Engineering an antibody Fv against phage late control gene D protein

The target is phage late control gene D protein (GPD) from Rhodanobacteraceae: MRVQLEDDTVRVRIDEDELTELLQDVALLGSTSFGMAFTMRYAIDATDADACTLSGTAHEWRMEVPRGALRELQAKLPSKDGLTFDIPGRDTVATTVRFDVDVKDSLRRRRA

The starting binder has heavy and light variable domains, each numbered sequentially: VH: QITLKESGPTLVKPTQTLTLTCTVSGFDLSQGLVHWIRQPPGKALEWLGVIWSSGYKKYNAAFMSRLTITKDNSKNQVVLTMNNMDPVDTATYYCARESLAFVIIDYWGQGTLVTVSS VL: DIQMTQSPSSLSASVGDRVTITCKASQDIRNLLAWYQQKPGKAPKLLIYDDNSRETGVPDRFSGSGYGTDFTFTISSLQPEDIATYFCQQYFRRKATFGQGTKLEIK

A model of the two together, with the target as the first chain:
């Protein structure tokens, strides 16, 4: 799993095995050390809710992703298109979540 | 300091509905998950269900027909309701917090013993 | 369902002894296993998570090891305050399942 932070956009990129895990109620876990400042830890869950949510703090957070959206994404693989969610942010600035599956991984699996 | 405390009746008659309240402190229910878990006397712990910060719920399939978990964020309370109690449901009932980033249960309440007998 | 088989069910040891408790999962759970301590009349306390990571404030004498299906919890030098029941939990699946527990006593 790869998480990219760019301004108010959080991009999550996974492979098809990780997508299968999410759909089977296995959370995806990540950890990134920011030198001596802190360690950022995070988890990504699938739920049957209709909305993507983020909760927690700068160093410990949970993302909930709608399972229905993940199933739709799985059904259209391989795809360069992913999911996009807008989440309420501070001072009316929305956080954009982009969630996609690595297209190179999807193509490789189908050629084997 | 994160704390959870279970409250409710300690004696329930068969067929009655059990209602237990978990009062939390030290974390925000809009930013945390709460589990309900029970332990029958002399037996292993049994997971009953969980409520997400978003209000999404998941139940153990063995109990889902008679189990409801709800929460009130403003009161810091999570409520377990279990219908049609039976003597086999006699157990210590716990509420517990799940850590956001580690997906682990890190804080437990002290538990409350519920006895189901006529 | 993922069954957790814990052994032994009870254990008696002397202060300073090395204590070992095992859990076996009925299927691969990777490293997603926790160990708890529960003293009589008290809430369970998390000691070890992700198989071998100690929770904050947990003494170095407590450790875990394993991966997949076979897991070991060790107290390197038993102390009088370690009298408790110890149990494992898998969190690989949302339906948490628990070992039966090991009641630890001092000789």
């Amino acid at each position: 799993m790869r998480v990219q932070l760019e301004d108010d956009t959080v991009r999550v990129r996974i492979d098809e095995d990780e997508l299968t895990e999410l759909l089977q109620d296995v959370a995806l876990l990540g950890s990134t050390s920011f030198g001596m400042a802190f360690t950022m830890r995070y988890a990504i869950d699938a739920t049957d809710a209709d909305a993507c949510t983020l909760s927690g703090t700068a160093h410990e957070w949970r993302m909930e992703v709608p399972r229905g959206a993940l199933r739709e994404l799985q059904a259209k693989l391989p795809s360069k298109d992913g999911l996009t969610f807008d989440i309420p942010g501070r001072d009316t600035v929305a956080t954009t979540v982009r969630f996609d599956v690595d297209v190179k991984d999807s193509l490789r699996r189908r050629r084997a | 300091q994160i704390t959870l405390k279970e409250s409710g009746p300690t004696l329930v008659k068969p067929t009655q509905t059990l209602t237990l309240t978990c009062t939390v402190s030290g974390f925000d229910l809009s930013q945390g998950l709460v589990h309900w878990i029970r332990q029958p006397p002399g037996k292993a712990l049994e997971w009953l269900g969980v409520i997400w910060s978003s209000g999404y719920k998941k139940y153990n399939a063995a109990f889902m027909s008679r189990l409801t978990i709800t929460k009130d964020n403003s009161k810091n309370q999570v409520v377990l309701t279990m219908n049609n109690m039976d003597p086999v449901d006699t157990a210590t009932y716990y509420c517990a917090r799940e850590s956001l980033a580690f997906v682990i249960i890190d804080y437990w309440g002290q538990g409350t013993l519920v006895t189901v007998s006529s | 369902d993922i069954q957790m088989t814990q052994s032994p069910s009870s254990l008696s040891a002397s202060v300073g002894d090395r204590v070992t408790i095992t859990c076996k999962a009925s299927q691969d759970i990777r490293n997603l296993l926790a160990w708890y301590q529960q003293k009589p009349g008290k809430a369970p306390k998390l000691l070890i998570y992700d198989d071998n990571s100690r929770e904050t404030g947990v003494p170095d004498r407590f450790s875990g090891s394993g991966y997949g299906t076979d897991f070991t919890f060790t107290i390197s030098s038993l102390q009088p305050e370690d009298i408790a029941t110890y149990f494992c939990q898998q969190y690989f699946r949302r339906k948490a399942t628990f070992g039966q527990g090991t009641k630890l006593e001092i000789k």

All structures and binding effects described here are computed predictions, not measurements.

Heavy L100, in CDR-H3, rests against target E60 and R62 and hydrogen-bonds to both through its backbone. Is heavy L100N predicted to be a gain-of-affinity substitution? No, computed affinity falls sharply, and the starting design remains the reference, the best design so far and the parent of the next mutant. No reliable bound structure emerges, but a small polar amide is probably a poor replacement for leucine's nonpolar surface.

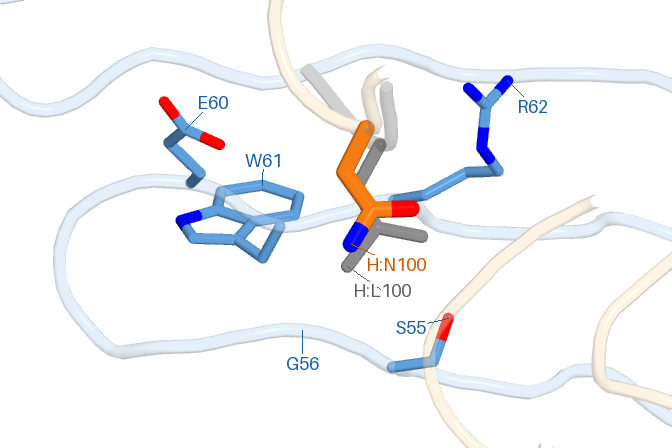
Heavy L100N is shown with the old side chain gray, the new one orange, and target S55, G56, E60, W61 and R62 blue. Throughout, dashed lines are the polar contacts of just the one model drawn; a bond that most other predictions lack is treated as absent in the text.

Light R93 touches target V26 and hydrogen-bonds to the Q24 backbone. Is the heavy L100H/light R93F mutant predicted to bind more strongly? No, it appears to bind far more weakly. The histidine contacts target S55, G56 and E60 through R62, while the phenylalanine finds no steady partner. Partly burying a polar ring may be costly, though either substitution could be responsible.

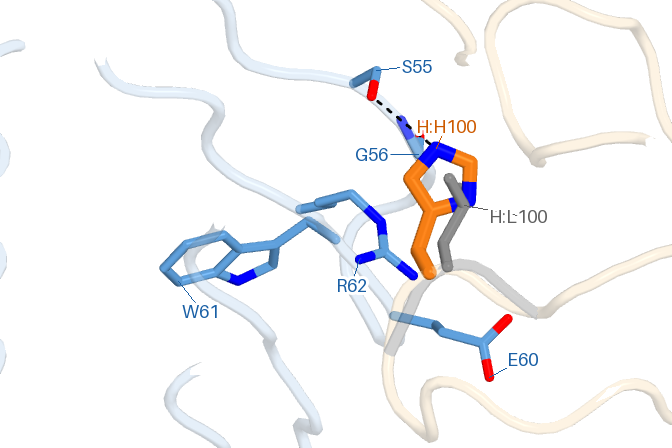
Heavy L100H is shown with target S55, G56, E60, W61 and R62.

Heavy S99 hydrogen-bonds through its backbone to target R62. What is the expected binding outcome of heavy S99E/light R93S? Probably diminished binding. The glutamate keeps that bond but sits near target E60, where like charges may repel. The light-chain serine gives up target Q24 and V26 and only grazes D25.

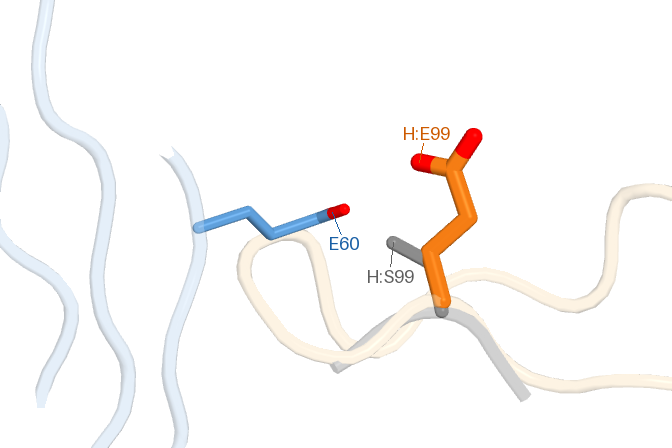
Heavy S99E is shown with target E60.

Heavy W52, in CDR-H2, hydrogen-bonds to target D45 and lies against T47 and E64, while light F92 contacts target V26. Does heavy W52L/light F92V gain predicted affinity? No, it loses a great deal. The complex cannot be modelled with confidence. Both side chains shrink and leucine cannot supply the indole's hydrogen bond, which plausibly explains the loss.

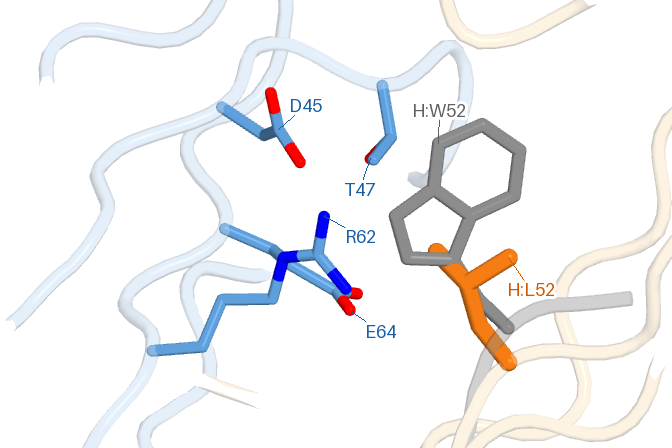
Heavy W52L is shown with target D45, T47, R62 and E64.

Heavy A101 sits against target R41, Y42 and E60, just along the loop from heavy S99 and its bond to target R62. Is heavy S99P/A101G predicted to bind more strongly? Yes, it appears to, and it becomes the reference. The proline keeps the R62 bond, the glycine gains a backbone-to-backbone hydrogen bond with target Y42, and heavy L100 now reaches target S55 and W61. Proline may stiffen the loop while glycine lets it approach more closely, but their contributions are not separated.

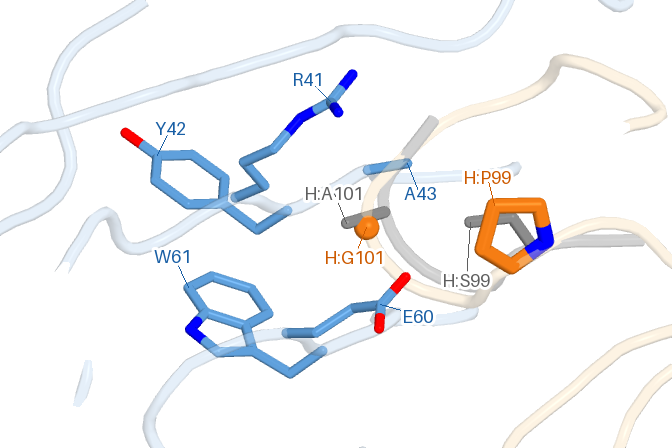
Heavy S99P/A101G is shown with target R41, Y42, A43, E60 and W61.

Heavy S54 hydrogen-bonds to target E64, and heavy F102 leans on target R41, with a backbone bond to R62. What is the expected outcome of heavy S54R/F102Y? Probably greatly diminished binding. There is no trustworthy pose to explain why. Arginine might seem to suit the acidic E64, but it may be too bulky for a site that holds serine.

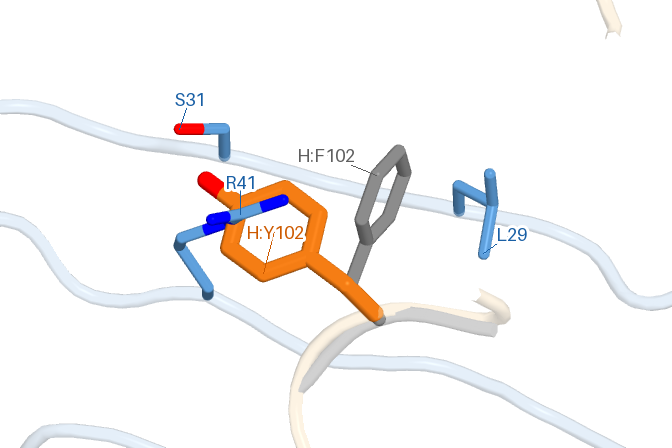
Heavy F102Y, laid onto the reference pose, is shown with target L29, S31 and R41.

Heavy G101 bonds through its backbone to target Y42 and E60, next to heavy F102 on target R41. Is heavy G101A/F102P predicted to raise affinity? No, it lowers it in the model. The restored alanine touches R41 and Y42 without glycine's hydrogen bonds, and the proline only brushes R41 and lacks the bond to target R62. The loop probably needs those backbone interactions.

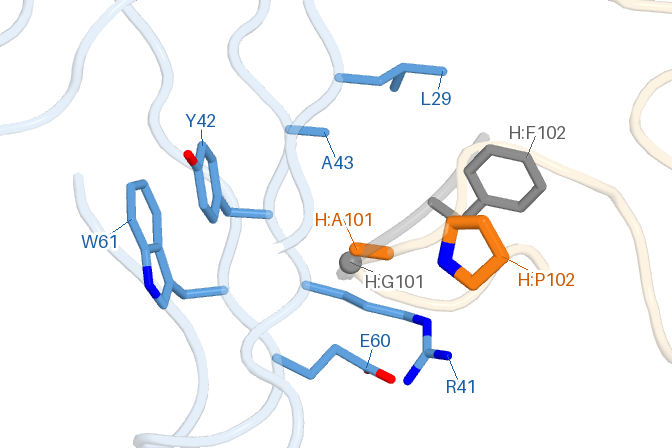
Heavy G101A/F102P is shown with target L29, R41, Y42 and E60.

Heavy L33 lies just within reach of target R62, while heavy Y56 contacts target T47 and hydrogen-bonds to D48. Is heavy L33V/Y56R predicted to bind more strongly? No, it appears much weaker. Its placement on the target is uncertain, so contacts cannot say whether the shorter side chain or the new charge is at fault.

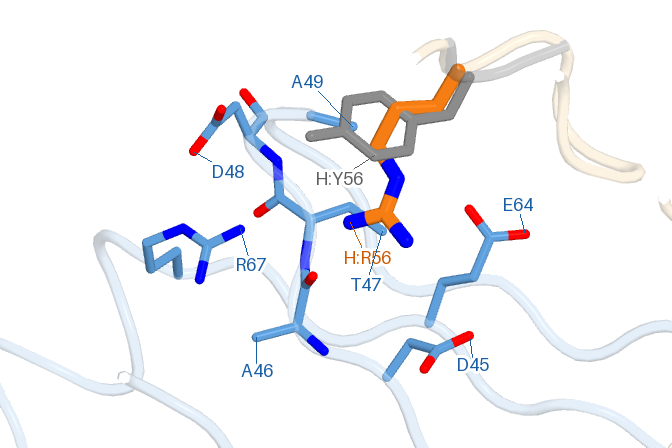
Heavy Y56R, laid onto the reference pose, is shown with target D45, T47, D48, E64 and R67.

Heavy V103 makes a nonpolar contact with target L29. What is the expected binding outcome of heavy V103G? Probably a severe loss. No dependable pose is found. Deleting the side chain likely removes hydrophobic packing and may also loosen CDR-H3.

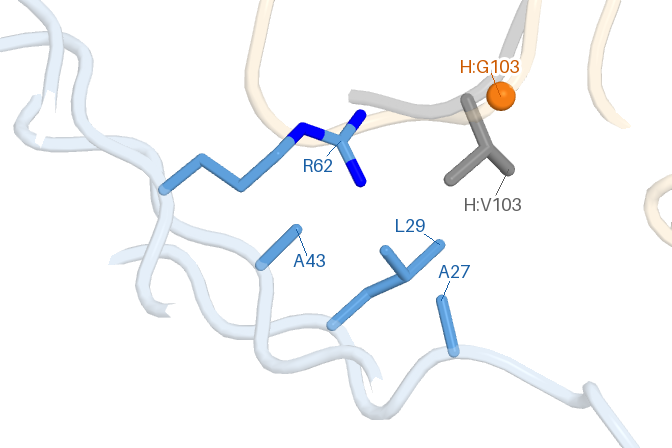
Heavy V103G is shown with target A27, L29, A43 and R62.

In the reference, heavy L100 nestles among target S55, E60, W61 and R62. Is heavy L100Y predicted to be a gain-of-affinity substitution? No, computed affinity drops steeply. The tyrosine touches the same residues plus G56, but its backbone bond to R62 disappears, as does the bond from heavy G101 to target E60. The larger ring seems to displace the loop.

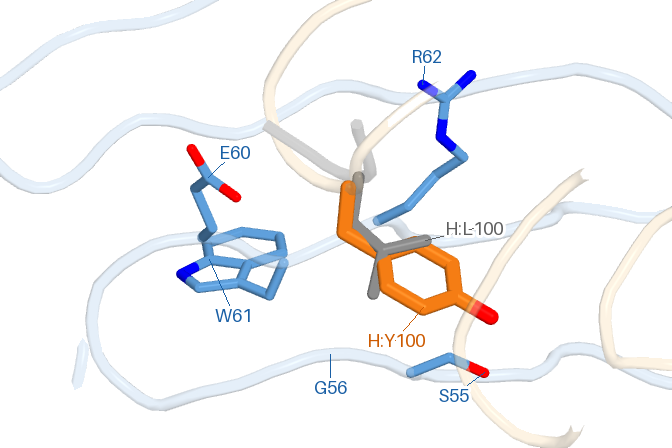
Heavy L100Y is shown with target S55, G56, E60, W61 and R62.

Heavy V103 meets target L29, and light R93 meets target Q24 and V26. Is heavy V103Y/light R93F predicted to bind more strongly? No, it appears to bind more weakly. The tyrosine reaches widely, hydrogen-bonding to target D45 and the backbones of L28 and I44. However, the phenylalanine keeps V26 without the Q24 bond, and heavy G101 again loses target E60. These losses may outweigh the added contacts.

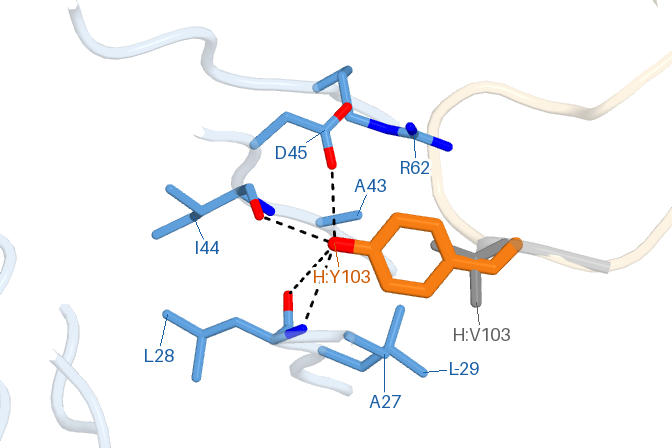
Heavy V103Y is shown with target A27, L28, L29, A43, I44, D45 and R62.

Heavy S53 skims target S55, which also borders heavy L100. What is the expected outcome of heavy S53N/L100F? Probably much poorer binding. The asparagine hydrogen-bonds to S55 and the phenylalanine occupies leucine's site, but the bonds from heavy G101 to target E60 and from heavy Y56 to target D48 are lost. As with heavy L100Y, a ring may distort the loop, although here it is not tested alone.

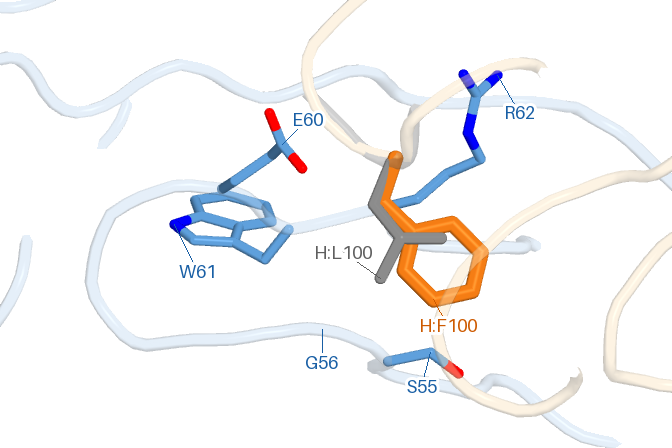
Heavy L100F is shown with target S55, G56, E60, W61 and R62.

Heavy F102 lies against target R41, and light F92 against target V26. Does heavy F102Y/light F92L gain predicted affinity? Yes, it improves, and this mutant becomes the reference. Both new residues keep the same partners, and heavy L100 even loses its contact with target E60, so the contacts do not explain the gain. Since tyrosine is tolerated here, heavy S54R looks the likelier cause of the earlier S54R/F102Y result.

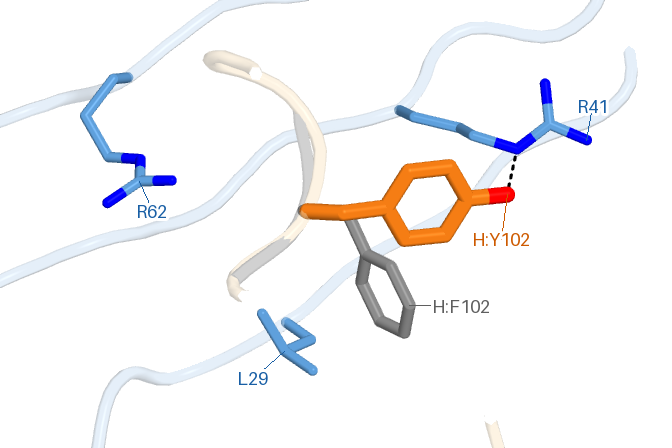
Heavy F102Y is shown with target L29, R41 and R62.

Heavy G32, in CDR-H1, has no lasting contact with the target. Is heavy G32A predicted to bind more strongly? No, it appears comparable, and the reference stays. A hydrogen bond forms between heavy S53 and target S55, but the alanine itself finds no partner, which probably explains why its methyl group matters little.

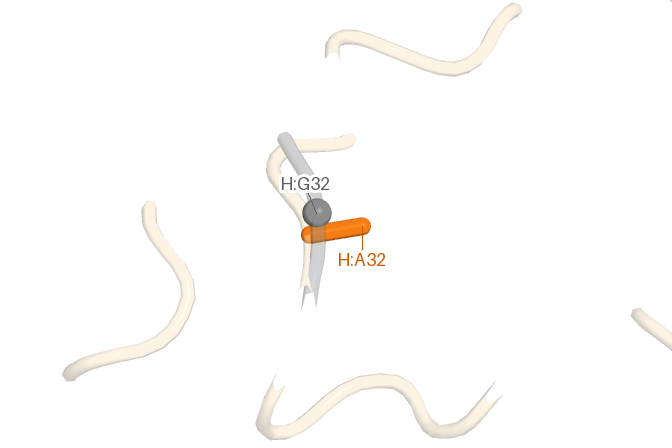
Heavy G32A is shown with no target residue near enough to draw.

Heavy Y56 lies across target T47 and D48, hydrogen-bonding to the latter. What is the expected binding outcome of heavy Y56S? Probably improved binding, making this the new reference. The serine keeps T47 and trades the D48 bond for one to target E64. Heavy W52, S53 and S54 gain contacts with target T47, S55 and T53, respectively, suggesting that a smaller residue lets all of CDR-H2 settle closer.

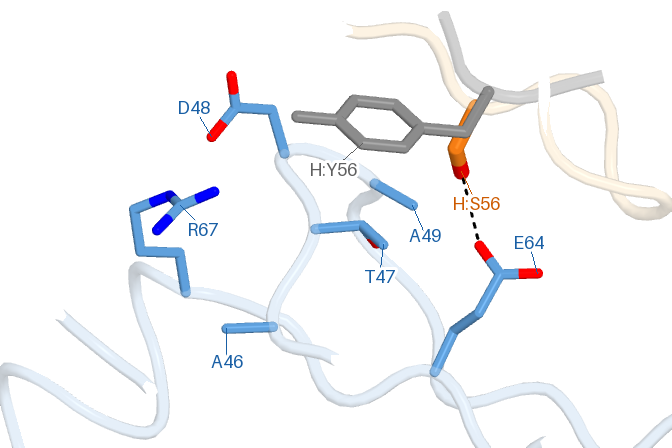
Heavy Y56S is shown with target T47, D48, E64 and R67.

Heavy W52 now covers target D45, T47 and E64, still hydrogen-bonding to D45, and heavy V103 touches target L29. Is heavy W52D/V103L predicted to increase affinity? No, modelled affinity is greatly reduced. The leucine adds a contact with target A27, but the aspartate puts a negative charge beside target E64, and heavy S56 loses its bond there. Repulsion and the missing indole are the likelier causes, though neither substitution is isolated.

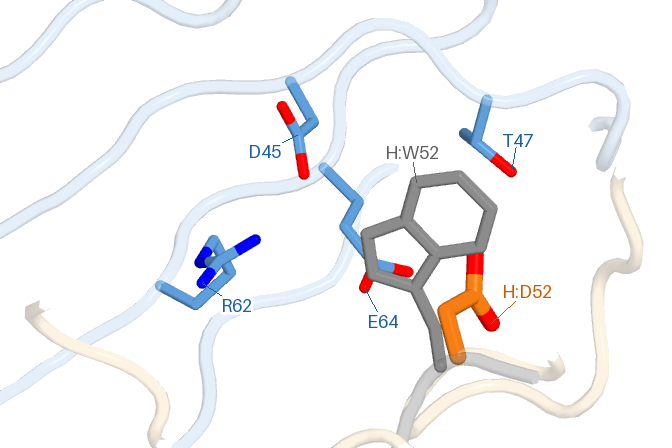
Heavy W52D is shown with target D45, T47, R62 and E64.

The best design carries heavy Y56S/S99P/A101G/F102Y and light F92L, and is predicted to bind far better than the start, with a confidently modelled interface: VH: QITLKESGPTLVKPTQTLTLTCTVSGFDLSQGLVHWIRQPPGKALEWLGVIWSSGSKKYNAAFMSRLTITKDNSKNQVVLTMNNMDPVDTATYYCAREPLGYVIIDYWGQGTLVTVSS VL: DIQMTQSPSSLSASVGDRVTITCKASQDIRNLLAWYQQKPGKAPKLLIYDDNSRETGVPDRFSGSGYGTDFTFTISSLQPEDIATYFCQQYLRRKATFGQGTKLEIK

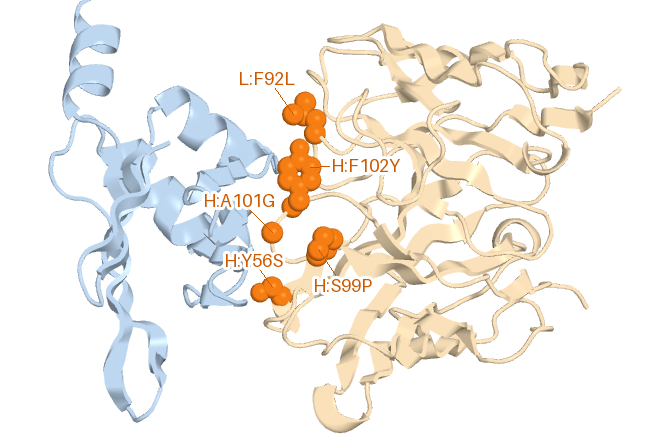
The final complex is shown with the target pale blue, the binder pale orange and the substituted side chains as orange spheres.

The predictions favor a CDR-H3 whose backbone hydrogen-bonds to target Y42, E60 and R62. That interface does best with proline and glycine together at heavy 99 and 101, leucine at heavy 100 against target S55, W61 and R62, an aromatic residue at heavy 102 near target L29 and R41, and a compact hydrophobic valine at heavy 103. In CDR-H2, they favor tryptophan at heavy 52 over target D45 and T47, with small serines bonding to target S55 and E64. Leucine at light 92, introduced alongside heavy Y102, suits the nonpolar target V26. Salt bridges complete the modelled site, joining heavy K58 and E98 to target D25 and R62, and light R30 and R94 to target E21 and D45.

The predictions disfavor polar or aromatic replacements for heavy L100 and the removal of the heavy V103 side chain. Paired substitutions also argue, less directly, against acidic residues near target E60 or E64, arginine at heavy 54 or 56, proline at heavy 102, and replacing light R93. Overall, they favor a close fit that preserves backbone hydrogen bonds over larger side chains that simply touch more of the target.